Substitutions in a minibinder directed at an ABM domain-containing protein

The target was an ABM domain-containing protein, represented by a sequence that may cover only one domain. Its binding site was a largely helical surface, with methionine, leucine, alanine and valine side chains bordered by charged residues.

Target sequence: MNPIAQTPQPPYYAVIFVSERTEDDTDYGKMADKMVELASLQDGFLGIESARDEGVGITVSYWTSPEAIQQWKDHAAHQVAQQRGKKEWYKRFALRVCKVERDAFFEI

Starting minibinder, 72 residues: MTFKSPEEANEYYTENYTEDELDELAREARRAGDKEMLFILTLSAIVVDAVEHGLGSREEFLRKTGGSFQKF

Co-folded model of the target and the binder:
Amino acid sequence: MNPIAQTPQPPYYAVIFVSERTEDDTDYGKMADKMVELASLQDGFLGIESARDEGVGITVSYWTSPEAIQQWKDHAAHQVAQQRGKKEWYKRFALRVCKVERDAFFEI
Amino acid sequence: MTFKSPEEANEYYTENYTEDELDELAREARRAGDKEMLFILTLSAIVVDAVEHGLGSREEFLRKTGGSFQKF
């Protein structure tokens, strides 16, 4: 699996989710994997990147349009996972929606 | 087994399989490139997880997720 998303030419959109998790985050990884799987099947999904370290997670998903982001936000399964996270896994989080105007890729 | 709709399949899988079994079936669907089954099985596993952790009833979540199949 390539850890860097292969996005098309800008413009496109990014959703940045930064979370601080509780100490009791049992099964978080299994749910996160399911969310990645479902997101990848949504119309307008362009890719996803994530990193985690010592209770902090950063996930960036990429989308063709704000409408695609809204549809994913409204997706019932995504809302169920967020309900589970707010109850059990997250101390706090921030979500930011961005337009990507330029990008650059490098590979050796 | 053949289902009349993805919603019928979702109901069957959420009633008859554990989350771990659904996760394994989803991995098989992914390997086979079967995107519809991958979606159904992954969604079913999420419903099972939610019910097992007291977030609501299976019937409630099946109603909430039923619209998710319009793309397939």
């Amino acid at each position: 699996m390539n850890p860097i998303a292969q996005t098309p030419q800008p413009p496109y959109y990014a959703v940045i989710f930064v979370s601080e998790r509780t100490e009791d985050d049992t099964d978080y990884g299994k749910m996160a994997d399911k969310m990645v799987e479902l997101a990848s099947l949504q119309d307008g999904f362009l890719g996803i990147e994530s990193a985690r370290d010592e209770g902090v997670g950063i996930t960036v998903s990429y989308w063709t349009s704000p409408e695609a982001i809204q549809q994913w936000k409204d997706h019932a399964a995504h809302q169920v996972a967020q309900q589970r996270g707010k109850k059990e896994w997250y101390k706090r989080f921030a979500l930011r929606v961005c337009k990507v105007e330029r990008d650059a890729f490098f590979e050796i | 087994m053949t289902f009349k709709s993805p919603e019928e399949a979702n109901e069957y899988y959420t009633e008859n399989y554990t989350e771990d079994e659904l996760d394994e079936l989803a991995r098989e669907a992914r390997r086979a490139g079967d995107k519809e089954m991958l979606f159904i099985l992954t969604l079913s596993a999420i419903v099972v997880d939610a019910v097992e952790h007291g977030l609501g009833s299976r019937e409630e979540f099946l109603r909430k997720t039923g619209g998710s199949f319009q793309k397939f």

All structures were computed, and every change in binding reflects how a predictive model rated the interface, with nothing measured experimentally.

In the starting model, binder helix 2 supplied salt bridges, from E19 and D23 to target K34, from D20 to target K30 and from R30 to target E37. Helix 3 laid F39, T42 and I46 against the surface around target L38, while binder D49 and H53 engaged target R84. The following loop and helix 4 reached target Q83, V80 and H75. Each mutant was built from and compared with the working design, the best sequence up to that point. All substitutions were in the binder.

The first mutant, carrying D23E, L38I and D49L, was expected to be a much weaker binder. Binder D23 and D49 had formed salt bridges with target K34 and R84, respectively, and binder L38 had rested on target E37 and L41. Leucine cannot pair with arginine as aspartate does, which may have contributed, but the mutant could not be placed reliably enough to read its contacts.

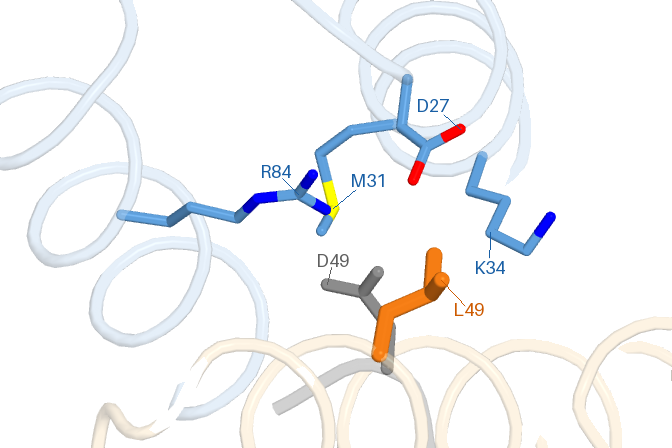
Binder D49L is shown with target D27, M31, K34 and R84, with the old side chain in gray, the new one in orange and target residues in blue. In every panel, a dashed line is a polar contact in that particular model; only those that persist from model to model count as bonds in the text.

The combination of L38D, F61H and F72H was strongly disfavored by the calculation, and no dependable complex emerged. Binder F61 had covered target V80, whereas F72 had only grazed target L41. Aspartate at binder position 38 would bring a negative charge beside target E37 and the nonpolar L41, a plausible liability.

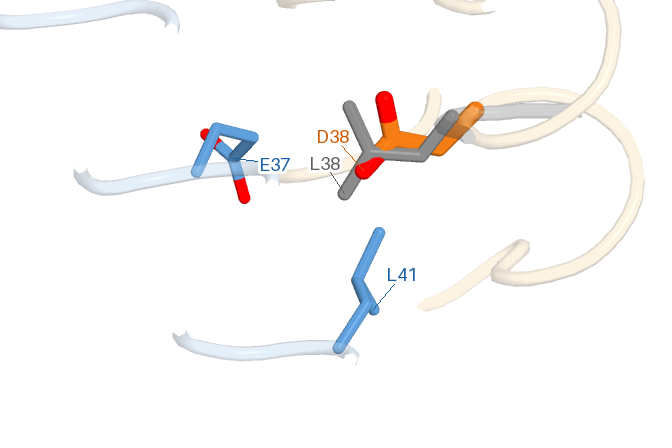
Binder L38D, overlaid on the working design's pose, is shown with target E37 and L41.

Together, I46V and K71P were predicted to be neutral, and they were not retained. The shorter V46, in helix 3, kept target M31, K34, M35 and V80 as partners and exchanged target L38 for A77. Binder P71 lost the lysine's marginal contact with target Q42 and D43. New packing elsewhere, including binder A50 on target V80, may have offset the small losses.

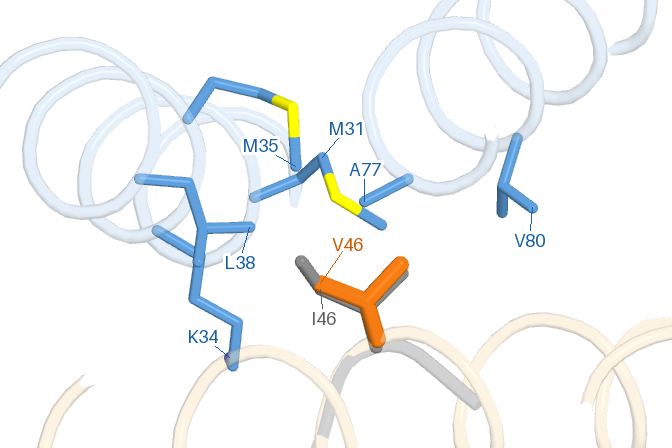
Binder I46V is shown among target M31, K34, M35, L38, A77 and V80.

The H53D and K64I mutant was expected to be a weaker binder. Binder H53 had packed against target R84 and hydrogen-bonded to it. Aspartate formed a salt bridge instead, but also lay near the like charge of target E88. Although binder I64 gained packing on target A76, I46 lost target M35 and L38. Repulsion and poorer central packing may have outweighed the gains.

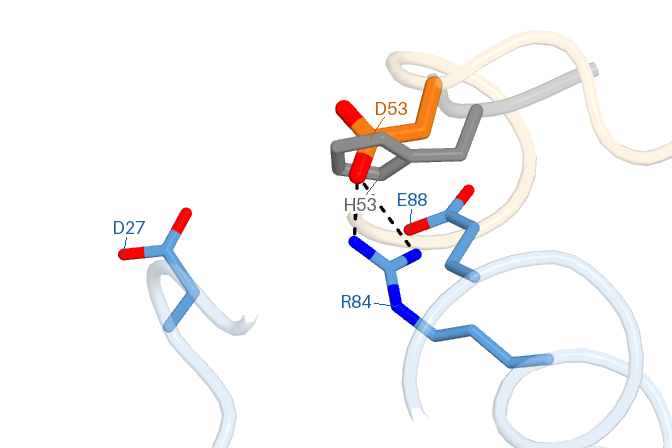
Binder H53D is shown beside target D27, R84 and E88.

Introducing F39W, A45I and K71R was predicted to be highly deleterious, and the binding mode became uncertain. Binder F39 had sat on target L38 and L41, A45 had lain against target K34, and K71 had been peripheral. Both helix 3 substitutions added bulk where the proteins already met, so crowding was a possible cause.

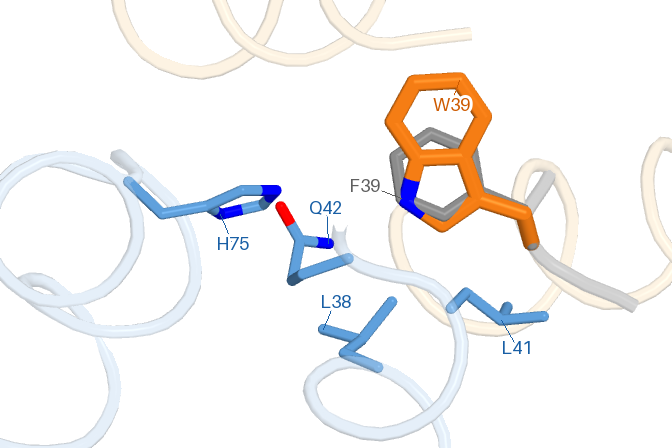
Binder F39W is shown with target L38, L41, Q42 and H75.

Pairing D23L with K71R was heavily disfavored by the calculation. No reliable arrangement of the two proteins was found. Arginine preserved the charge at a position that hardly met the target, whereas leucine removed a carboxylate that had paired with target K34, making D23L the likelier cause.

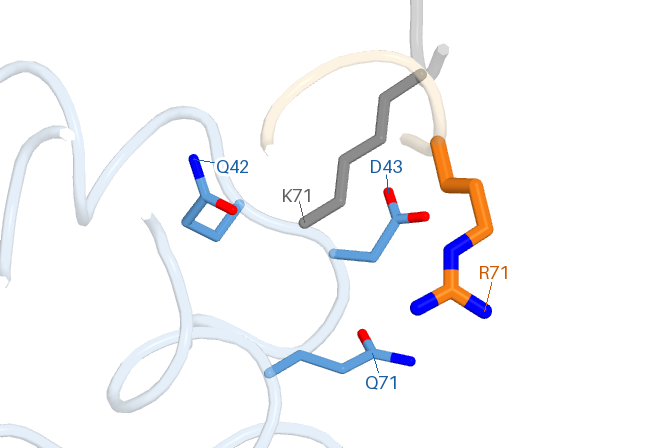
Binder K71R, superimposed on the working design's pose, is shown with target Q42, D43 and Q71.

The mutant with L38V, G67P and S68L was expected to be a stronger binder, and it replaced the starting sequence as the working design. In helix 4, the hydrogen bond from S68 to target H75 gave way to leucine packing on target H75 and A76. Binder V38 kept target E37 but no longer reached L41, and position 67 made no consistent contact before or after. The added nonpolar packing may have helped, as may proline's restriction of the backbone, but the three effects could not be separated.

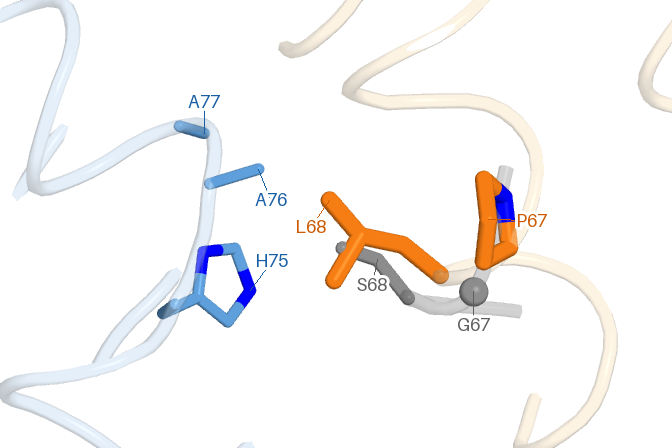
Binder S68L and G67P are shown near target H75, A76 and A77.

E19W, D23Q and K64I were jointly predicted to be very deleterious, leaving no trustworthy model of the complex. Binder K64 had only brushed target A76, but E19 and D23 had both formed salt bridges with target K34. Tryptophan and glutamine are uncharged, so that lysine presumably lost both acidic partners.

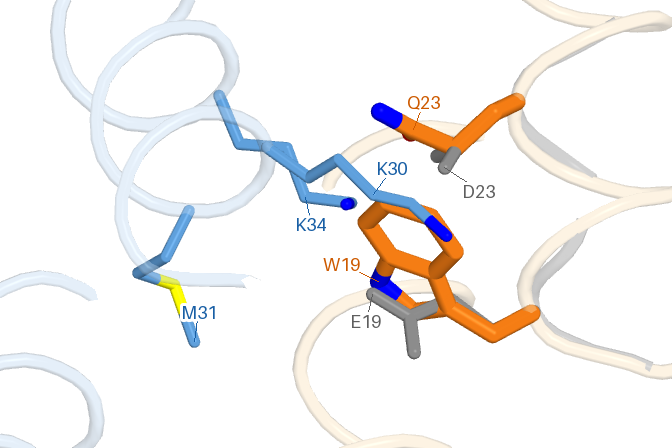
Binder E19W and D23Q, overlaid on the working design's pose, are shown with target K30, M31 and K34.

With K64A and L68F, the design was expected to be a far weaker binder. The local contacts offered little explanation, since F68 still packed on target H75 and A76 and position 64 remained marginal. Farther away, binder D49 lost its packing on target M31, and L55 lost a backbone hydrogen bond to target Q83 and contact with K87. The larger ring may have altered how the binder sat.

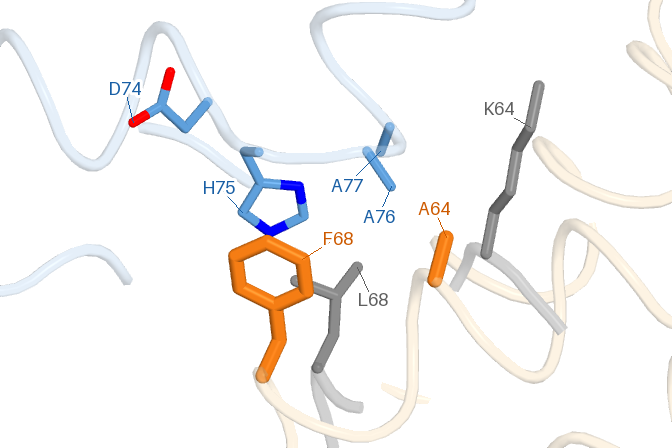
Binder L68F and K64A are shown with target D74, H75, A76 and A77.

The set D49E, L68P and F72Y was strongly disfavored by the calculation. Binder E49 kept the salt bridge to target R84, but left target M31 and approached the acidic D27. P68 gave up the packing on target H75 and A76, and Y72 lost the contact that F72 made with target L41 in the working design. Both repulsion and lost nonpolar contact probably played a part.

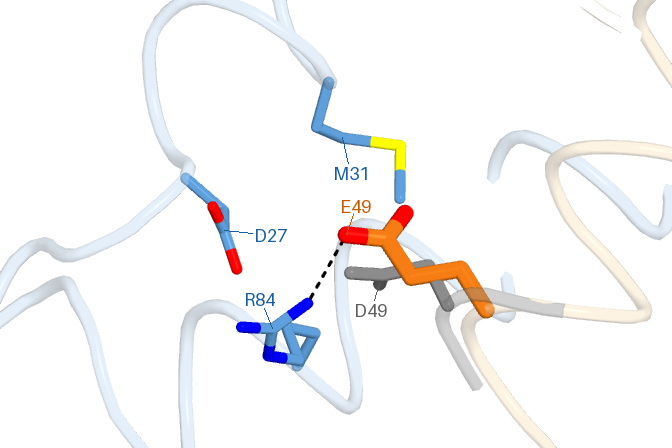
Binder D49E is shown with target D27, M31 and R84.

A mutant combining I46T, F61G and L68Q was expected to bind about as well as the working design and was not carried forward. Binder T46 kept target K34 and gained A77, but lost target M35, L38 and V80. G61 also lost target V80, while Q68 packed against target H75 and hydrogen-bonded to it. That bond, with new packing of binder A50 on target V80, may have compensated.

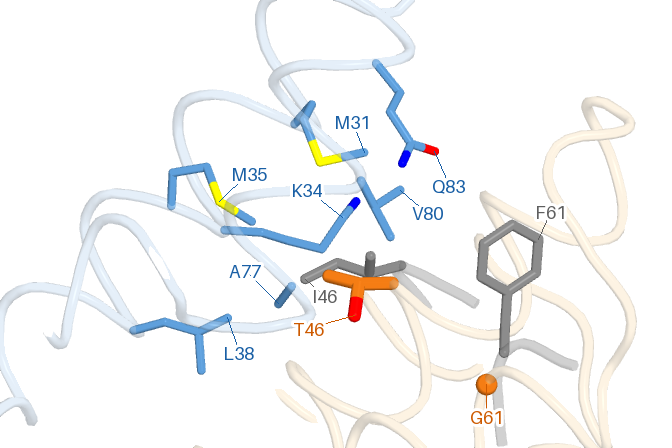
Binder I46T and F61G are shown with target K34, M35, L38, A77 and V80.

For D20W, A45E and K64W, the predicted effect was severely deleterious. Tryptophan at position 20 removed the charge that had paired with target K30. The other substitutions put larger side chains where the binder had packed on target K34 and skimmed target A76. Lost charge pairing or crowding could have been responsible, but the modelled complex was too uncertain to tell.

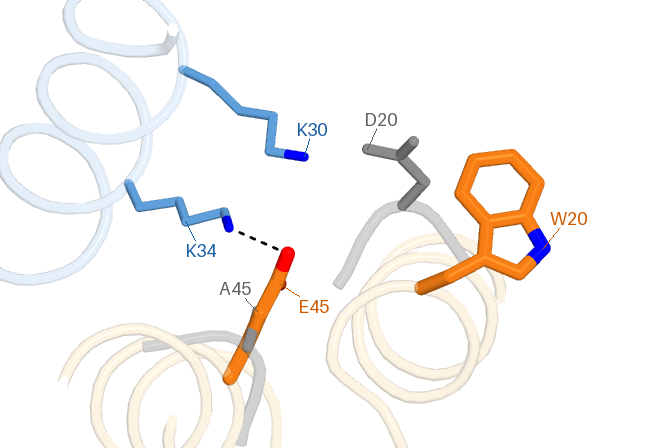
Binder A45E and D20W are shown beside target K30 and K34.

The D23L, F39R and L55F mutant was expected to be a much weaker binder and had no well-defined placement. It removed an acidic partner of target K34 and put a charge where F39 had covered the nonpolar target L38 and L41. It also enlarged the loop residue that had fitted against target Q83, R84 and K87. Any of these could have been costly.

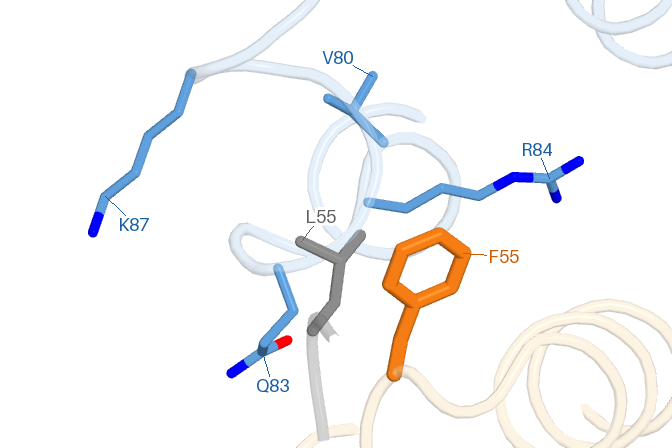
Binder L55F is shown with target V80, Q83, R84 and K87.

M1P together with F61L was favored by the calculation, and both entered the working design. Binder position 1 had no persistent target contact in either form, and L61 touched target V80 only lightly where phenylalanine had packed on it. Binder D49 lost target M31 and came near target D27, while L55 lost target K87 and its backbone hydrogen bond to target Q83. These contacts did not explain the gain.

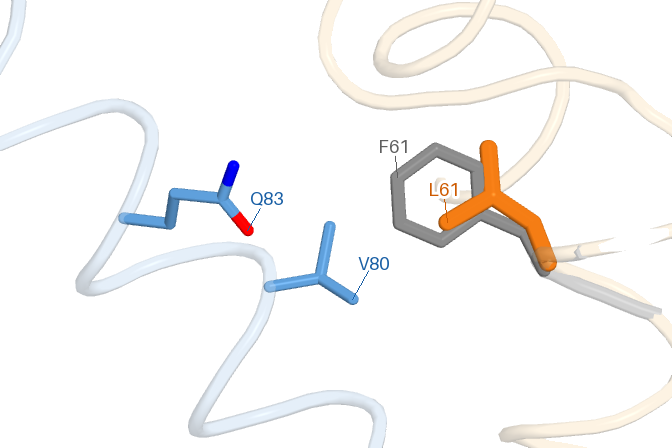
Binder F61L is shown near target V80 and Q83.

The pair D23W and R30H was predicted to be highly deleterious, and the binder could no longer be positioned with confidence. The original residues had formed salt bridges with target K34 and E37, respectively. Neither tryptophan nor a mostly uncharged histidine was likely to replace those attractions.

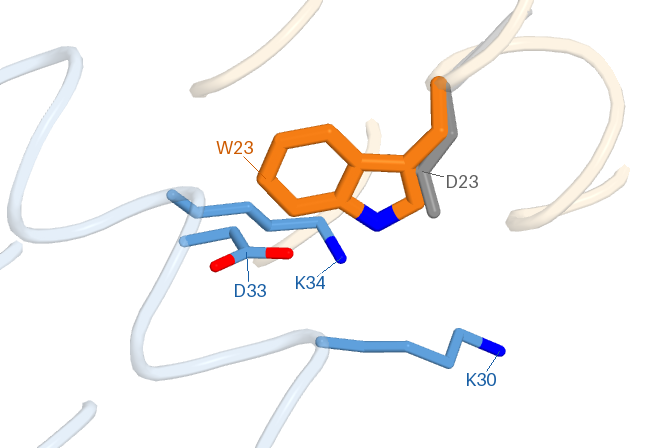
Binder D23W, superimposed on the working design's pose, is shown with target K30, D33 and K34.

Combining R30K, G54Y and L55M was sharply disfavored by the calculation. The new lysine preserved the salt bridge to target E37, and M55 kept target Q83 and R84 while adding V80. Y54 lost glycine's faint contact with target K87, and binder L68 lost target A76. These changes seemed too modest to account for the result, although replacing a flexible loop glycine may have strained the backbone.

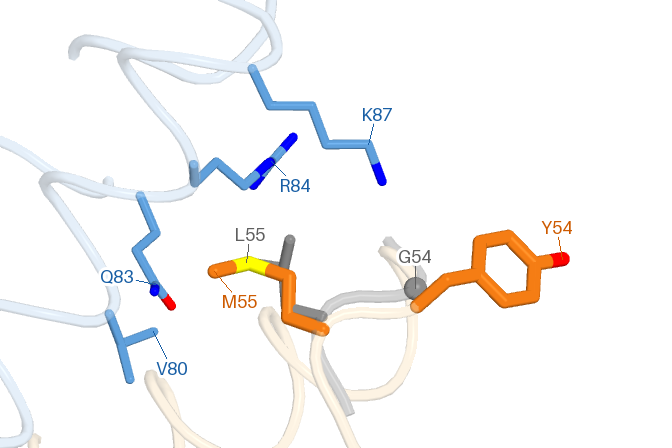
Binder L55M and G54Y are shown with target V80, Q83, R84 and K87.

The V38Y and H53N mutant was expected to be a far weaker binder. Y38 still packed on target E37, and N53 reproduced the histidine's contacts with target R84 and K87. Between them, however, binder F39, A45 and I46 lost packing on target L41, K34 and L38, respectively, suggesting that helix 3 sat less snugly.

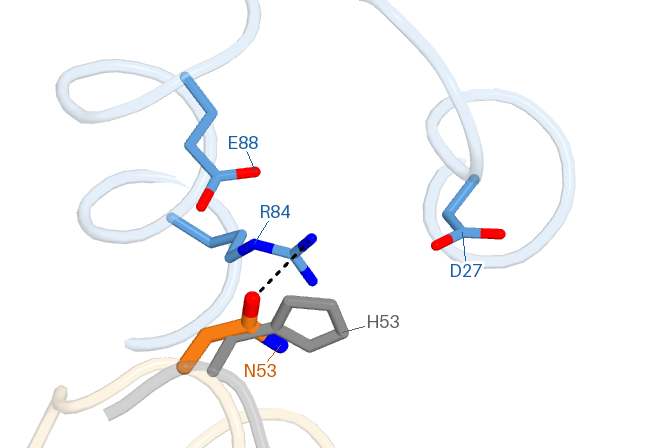
Binder H53N is shown beside target D27, R84 and E88.

N10H, E15R and I46V were together predicted to be beneficial and were retained. Binder positions 10 and 15, in helix 1, made no stable target contact before or after. V46 kept target K34, M35 and V80, gained A77 and lost M31 and L38, while binder D49 regained target M31. Because I46V had earlier appeared in a neutral mutant, and came here with two other substitutions, the gain could not be assigned to valine alone.

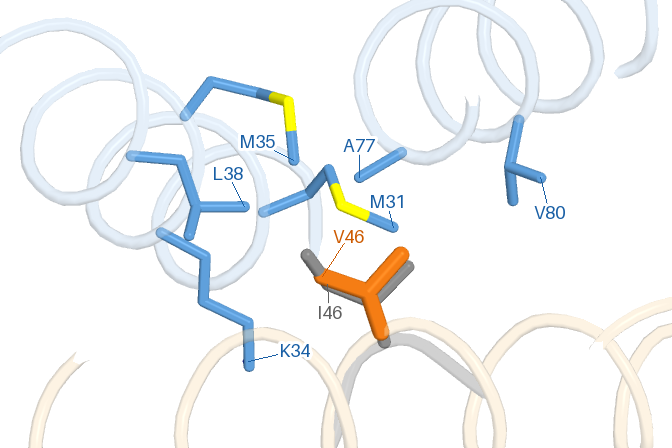
Binder I46V is shown with target M31, K34, M35, L38, A77 and V80.

The best design overall carried M1P, N10H, E15R, L38V, I46V, F61L, G67P and S68L, and was expected to be a much stronger binder than the starting sequence. Its interface was modelled with confidence, kept the original salt bridges and included a new one between binder K71 and target D43.

Final sequence: PTFKSPEEAHEYYTRNYTEDELDELAREARRAGDKEMVFILTLSAVVVDAVEHGLGSREELLRKTGPLFQKF

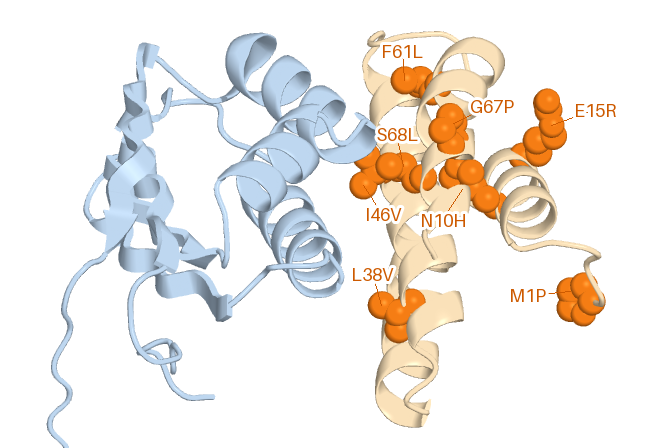
The final complex is shown with the target in pale blue, the binder in pale orange and the side chains that differ from the start as orange spheres.

Overall, the predictions favored a compact nonpolar center flanked by complementary charges, although no substitution was tested singly. On binder helix 2, this meant acidic residues at 19, 20 and 23 facing target K30 and K34, and a basic residue at 30 facing target E37. On helix 3, it meant phenylalanine at 39 against target L38 and L41, with small side chains at binder 38, 42, 45 and 46. Binder D49, H53 and L55 were the preferred partners for target R84. Leucine at binder 68 suited target H75, with glutamine apparently tolerated, and binder 61 did not need an aromatic ring. The predictions argued most consistently against replacing binder D23, since every mutant that did so, even with glutamate, lost a defined binding mode. They also disfavored mutants that added bulk or charge at binder 38, 39 or 45, placed phenylalanine or proline at 68, or introduced glutamate at 49 or aspartate at 53, where acidic target residues lay beside the target arginine.